The target is a DUF4488 domain-containing protein from Cytophagales.

Target sequence: MKKTLFIICISLLSTAISYGQGQNDFSGSWMYSVTDTPYGNFYGTIILNKSGETYNGKVVNKAGKQYTLDVLRVKGNRLVFSSNVEETNSIFNCSFKGDSVLATIEVKGDKFLYKLKGKKVSGK

Starting nanobody, numbered sequentially along the chain: QVQLVESGGGLVQAGGSLRLSCAASRSTGRIVIMGWYRQAPGKQRELVADILGPDQTRYADSVKGRFTIARDNAKNTAYLQMNSLKPEDTAVYYCNAVRLGDRVERLWGQGTQVTVSS

Predicted starting complex, target first:
Amino acid sequence: MKKTLFIICISLLSTAISYGQGQNDFSGSWMYSVTDTPYGNFYGTIILNKSGETYNGKVVNKAGKQYTLDVLRVKGNRLVFSSNVEETNSIFNCSFKGDSVLATIEVKGDKFLYKLKGKKVSGK
Amino acid sequence: QVQLVESGGGLVQAGGSLRLSCAASRSTGRIVIMGWYRQAPGKQRELVADILGPDQTRYADSVKGRFTIARDNAKNTAYLQMNSLKPEDTAVYYCNAVRLGDRVERLWGQGTQVTVSS
Repeated sequence: MKKTLFIICISLLSTAISYGQGQNDFSGSWMYSVTDTPYGNFYGTIILNKSGETYNGKVVNKAGKQYTLDVLRVKGNRLVFSSNVEETNSIFNCSFKGDSVLATIEVKGDKFLYKLKGKKVSGK
Repeated sequence: QVQLVESGGGLVQAGGSLRLSCAASRSTGRIVIMGWYRQAPGKQRELVADILGPDQTRYADSVKGRFTIARDNAKNTAYLQMNSLKPEDTAVYYCNAVRLGDRVERLWGQGTQVTVSS
């Protein structure tokens, strides 16, 4: 019950929708899972806010800890960002399609390629 | 320390071609993204092209269809084939890379001059 309240606050952070080049707008909250890892499963939320032709935002893990993200590249339906989520230097290579996102995650010093699946949180 | 070594610049007539190369010397870390930015006199540095993987390329609108970026991961080397060159392409071209190390960092080459005469 208390964890549901934290997710609801995401709808209060709705972004001003800005129409730029192309029809891709990744703004919003994306609930994700990272499974089939040597270290268990990881869950959280990626929050993106459009800022001109790029984004800012954060990653919030299951415990509610917040990590900044730094966008490295935007093109078409793809977004690449770095974050120190779960105290690891990570590169997220995201592909957005409708209300879904798929990503690979590269972690410094780890040859395992992590796979992320996410869904946009509906509503505001 | 990783350094970027650029080559292939020079003087060429409009309509000509050049091929730039950029190698990450003694790569001890993961080079995630490689590419080129350019800066003409009196202008801001702008992206020309970058590559993360074969199907993950990006080009400035002004070079689409004329420039092609490719990457050889075994050599940590990127190549920029520049065809149908125009005087407006005259600039210093800087190799750029994103490295996943103790921190994520963006590295720059020293730059190579490309001059396109009319």

All structures and outcomes here were computed, with each effect judged by comparing predicted interfaces rather than by experiment.

## Design 1: V32->I/L52->K

The binder's V32, in CDR1, rested against the target's I91, while L52 in CDR2 lay on the target's V80 and N93. Owing to V32->I/L52->K, the predicted complex weakened sharply. The variant could not be placed reliably on the target. Extra bulk at 32 or a charge beside the greasy V80 could have been responsible.

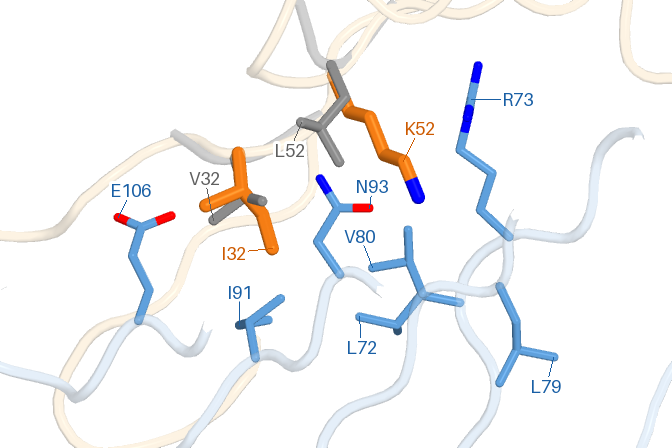
V32->I/L52->K laid onto the earlier pose, with old side chains in gray, new ones in orange and target residues, including V80, I91 and N93, in blue. Each close-up shows one of several predicted models, with close polar atoms joined by dashes; the text follows the consensus of the predictions, so the two can differ.

## Design 2: I33->V

The binder's I33, also in CDR1, leaned on the target's R73. Following I33->V, the modelled complex was much less stable, and no dependable pose emerged. Valine is just one carbon smaller, and the contacts don't explain so large an effect.

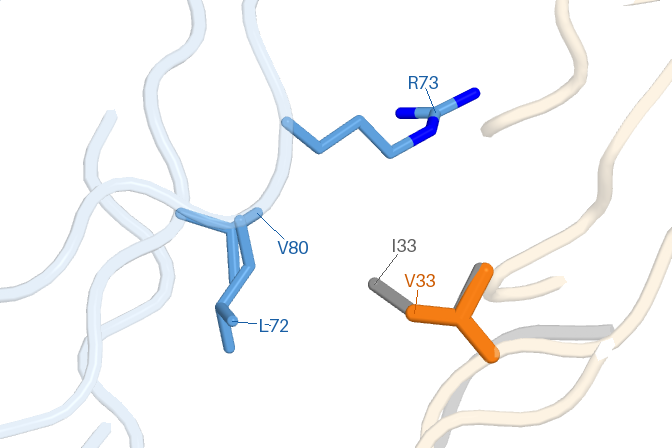
I33->V with the target's L72, R73 and V80.

## Design 3: G101->Q/D102->T

In CDR3, the backbones of G101 and D102 hydrogen-bonded to the target's N89, and D102 formed a salt bridge with the target's K108. For the G101->Q/D102->T variant, predicted binding fell far below that of the best design so far. Its position on the target was uncertain. Threonine cannot form a salt bridge and glutamine is less flexible in the backbone than glycine, so either may have hurt.

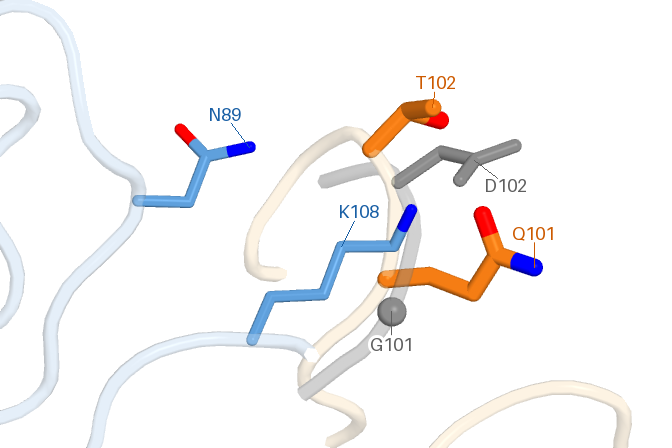
G101->Q/D102->T with the target's N89 and K108.

## Design 4: I33->L/L52->F

Both changes kept hydrophobic side chains where the binder met the target's R73 (through I33) and V80 and N93 (through L52). When modelled, I33->L/L52->F appeared to impair binding.

L33 only grazed the target's L72 and R73, while F52 spread across R73, V80, I91 and N93. Meanwhile, the binder's Q56 lost its hold on the target's R78 and N93, and its V104 left L72. The ring may have crowded its neighbors, though the leucine could share the blame.

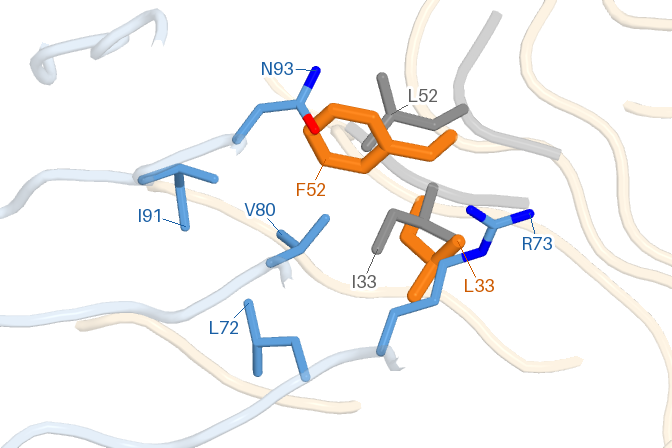
I33->L/L52->F with the target's L72, R73, V80, I91 and N93.

## Design 5: G101->Q

This time the binder's G101, whose backbone bonded to the target's N89, was changed alone. G101->Q left the nanobody a much weaker predicted binder. The hydrogen bond survived, so the contacts don't account for the drop. Glycine can adopt backbone angles that strain other residues, and this loop may depend on that.

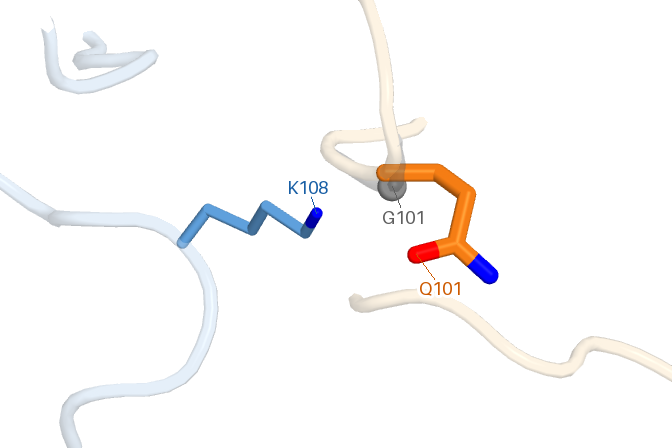
G101->Q with the target's K108.

## Design 6: L100->Y/G101->D

The binder's L100, in CDR3, nestled among the target's N89, I91, E106 and K108, next to the bond from G101 to N89. The L100->Y/G101->D variant's affinity was estimated to be far lower than that of the best design so far. No convincing pose was found. Tyrosine may be too large for the leucine's niche, but the loop had also lost its glycine.

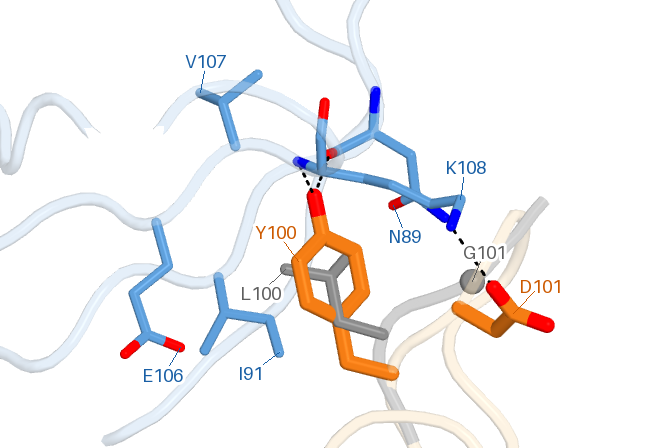
L100->Y/G101->D with the target's N89, I91, E106, V107 and K108.

## Design 7: G101->D

Here aspartate alone replaced the glycine that bonded to the target's N89. Owing to G101->D, the predicted complex weakened. D101 gave up that bond and formed a salt bridge with the target's K108, while the binder's L100 reached the target's V107.

The favorable charge may explain why aspartate cost less than glutamine, but neither matched glycine. The milder loss also suggests that the tyrosine added to the damage in design 6.

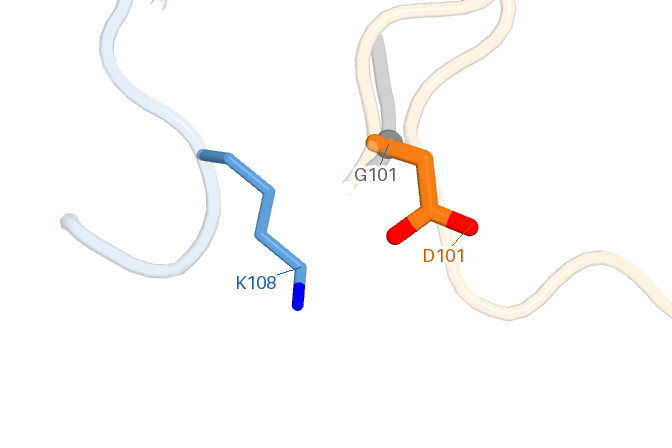
G101->D with the target's K108.

## Design 8: R58->Y

The binder's R58, in CDR2, lay against the target's R73 and K75 and hydrogen-bonded to the backbone of V74. This put its positive charge close to that of R73. Following R58->Y, the modelled complex was less stable.

Y58 touched only K75, and the binder's I33 lost R73, although L100 gained the target's V107. Removing the charge clash was not enough, perhaps because a rigid ring fits poorly here.

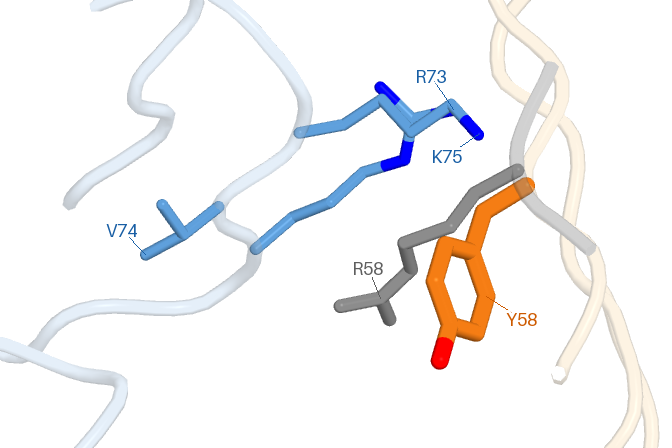
R58->Y with the target's R73, V74 and K75.

## Design 9: V104->M

The binder's V104, in CDR3, sat against the target's L72, S82 and I91. With V104->M, the prediction was a large loss in binding relative to the best design so far, and the pose was unreliable. Methionine is also hydrophobic, but its longer chain may not fit a spot that suits compact valine.

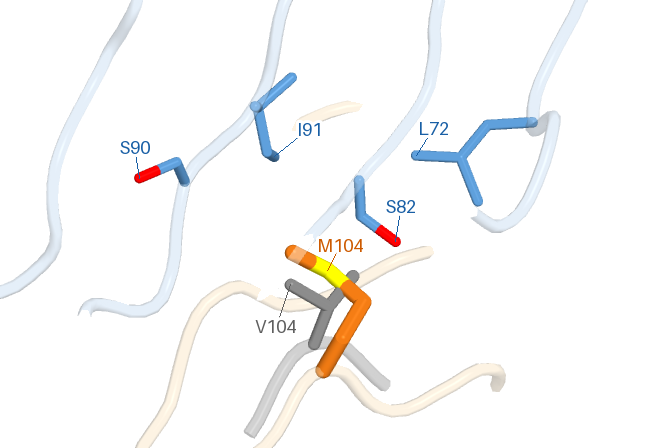
V104->M with the target's L72, S82, S90 and I91.

## Design 10: L52->I/V104->A

The binder's L52 covered the target's V80 and N93, and V104 covered L72, S82 and I91. In the model, L52->I/V104->A appeared to impair binding.

I52 touched the target's R73 instead, and A104 reached only L72. The binder's Q56 slipped off R78 and D102 lost its bond to N89, although R30 gained one to the backbone of the target's D110. Alanine probably left a gap, but its effect can't be separated from the isoleucine's.

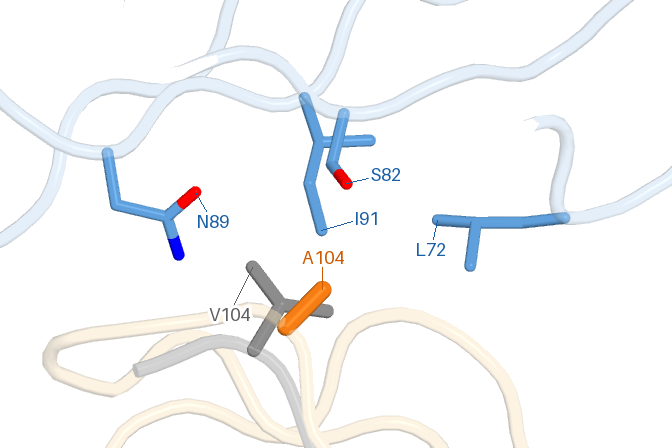
V104->A with the target's L72, S82, N89 and I91.

## Design 11: V32->N

Polar asparagine replaced the binder's V32, which had rested on the target's I91. V32->N left the nanobody a far weaker predicted binder, with no trustworthy pose. An amide needs hydrogen-bond partners that an isoleucine side chain cannot offer, so this position probably needs to be nonpolar.

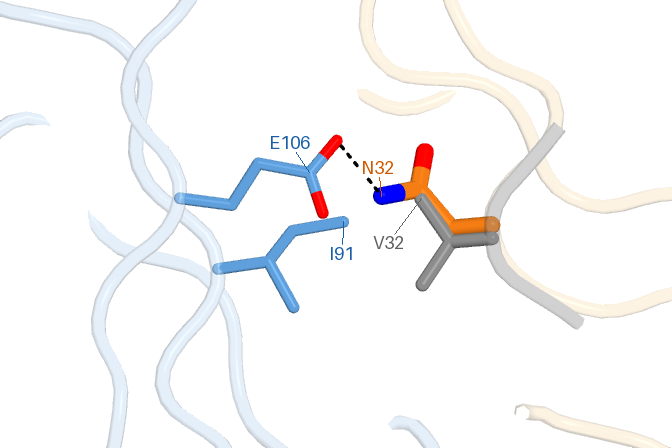
V32->N with the target's I91 and E106.

## Design 12: R58->A

This change cut back the binder's R58, which touched the target's R73, V74 and K75, to a methyl group. The R58->A variant's affinity was estimated to be higher than that of the best design so far, and the change was carried forward.

A58 touched only the target's K75. The binder's L52 shifted onto R73, and Q56 lost its backbone bond to that residue. Tyrosine had also removed the repulsion from R73, so the likely advantage of alanine was doing so without adding a bulky ring.

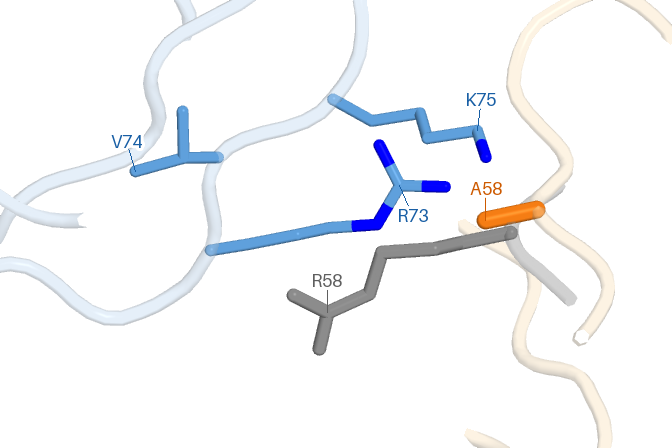
R58->A with the target's R73, V74 and K75.

## Design 13: Q56->E/R103->K

In the design carrying A58, the binder's Q56 in CDR2 lay along the target's R78 and hydrogen-bonded to both R78 and N93. R103 in CDR3 only brushed the target's N89. Owing to Q56->E/R103->K, the predicted complex weakened.

E56 formed a salt bridge with R78 and kept the bond to N93, while K103 stayed at the fringe. These contacts don't explain the loss. A salt bridge may fail to repay the cost of taking a charge out of water, though neither change was tested alone.

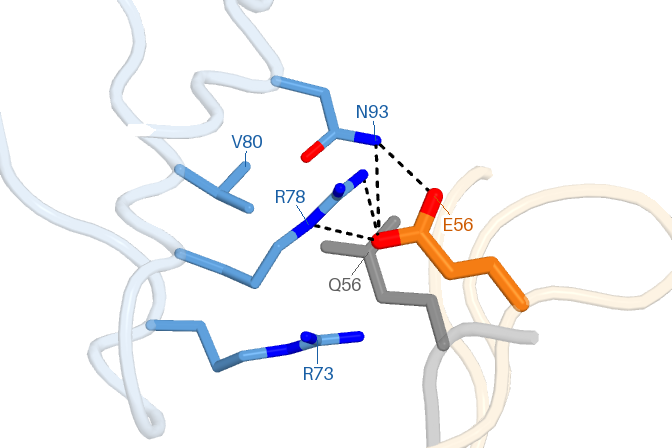
Q56->E with the target's R73, R78, V80 and N93.

## Design 14: L100->I

The binder's L100, set among the target's N89, I91, E106 and K108, was swapped for its isomer. Following L100->I, the modelled complex was much less stable. I100 kept N89, I91 and K108 and picked up S90 and V107, but lost E106. Isoleucine branches closer to the backbone, so the result suggests that shape matters here as well as hydrophobicity.

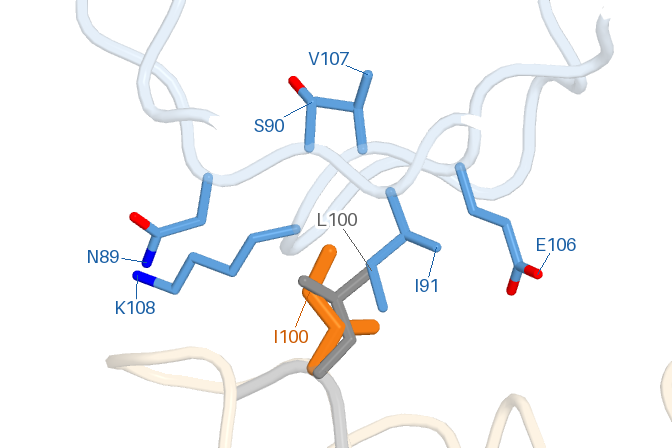
L100->I with the target's N89, S90, I91, E106, V107 and K108.

## Design 15: V32->K

A long, positive side chain replaced the binder's V32 beside the target's I91. For V32->K, the computed result was a large loss in binding relative to the best design so far.

K32 still touched I91 and even formed a salt bridge with the target's E106. Together with the asparagine result, this suggests that a polar group here is a poor trade for valine's compact, nonpolar surface.

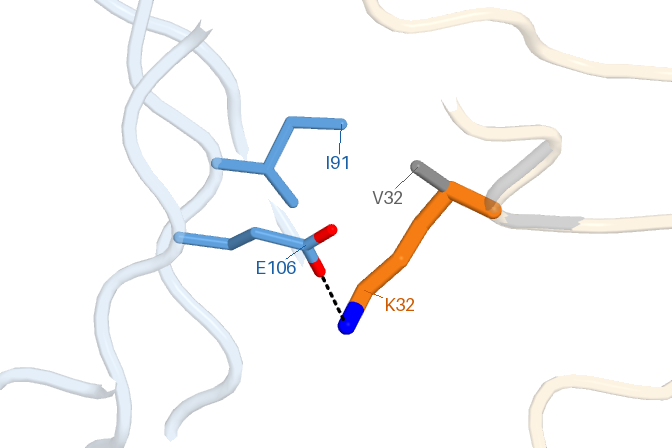
V32->K with the target's I91 and E106, the old binder laid onto the new pose.

## Design 16: L52->V/R103->K

In the best design so far, the binder's L52 leaned on the target's R73, and R103 lightly touched N89. When modelled, L52->V/R103->K appeared to enhance binding, and both changes were kept.

V52 settled on the target's V80 and N93, and the binder's V32 gained contact with E106. The binder's I33 and D50 no longer packed against R73, nor A58 against K75. K103 remained peripheral, so a better fit of valine is a plausible explanation, but the two changes were never separated.

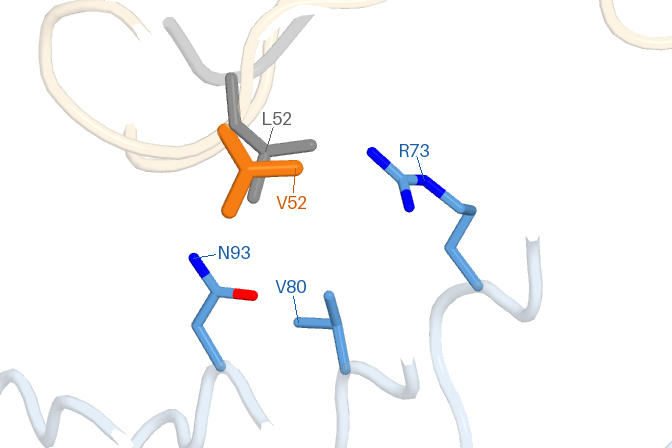
L52->V with the target's R73, V80 and N93.

## What this target wants

The best design overall carried L52->V/R58->A/R103->K. It had a confidently modelled interface and was predicted to bind far better than the starting nanobody.

Final sequence: QVQLVESGGGLVQAGGSLRLSCAASRSTGRIVIMGWYRQAPGKQRELVADIVGPDQTAYADSVKGRFTIARDNAKNTAYLQMNSLKPEDTAVYYCNAVRLGDKVERLWGQGTQVTVSS

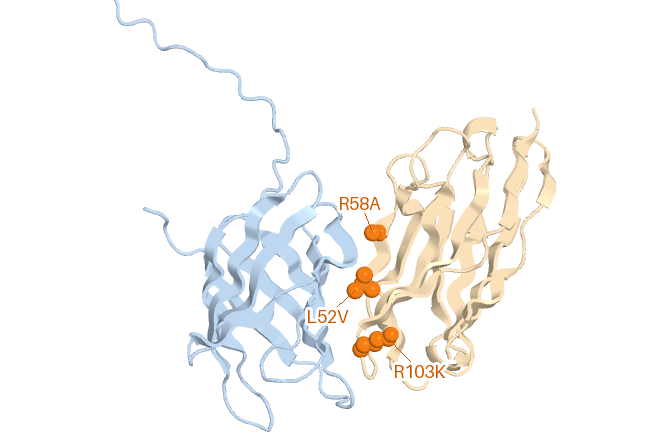
The whole final complex, with the target in pale blue, the binder in pale orange and the side chains that differ from the start as orange spheres.

The predictions favor compact hydrophobic side chains against the target's strands. The binder's V32 and V104 meet the target's I91, V98 and V104 cover L72, and L100 fits between I91 and the stretch from E106 to K108. Valine at binder position 52, over V80 and N93, belonged to the best design, although it was only tried alongside another change.

Polar contacts surround this core. The binder's R30, D50 and D102 form salt bridges with the target's E106, R73 and K108, respectively. The binder's Q56 bonds to N93, the backbones of G101 and D102 to N89, and the backbone of Y59 to K75, while R106 reaches the backbone of L72. The predictions favor keeping glycine at 101 and isoleucine at 33, and using a small, neutral residue at 58, beside the target's positive R73 and K75.

They disfavor polar residues at binder position 32, arginine or tyrosine at 58, and even modest changes of shape at 100 and 104. An extra salt bridge was no guarantee either, as the designs that added one at 32, 56 or 101 were all predicted to bind less well.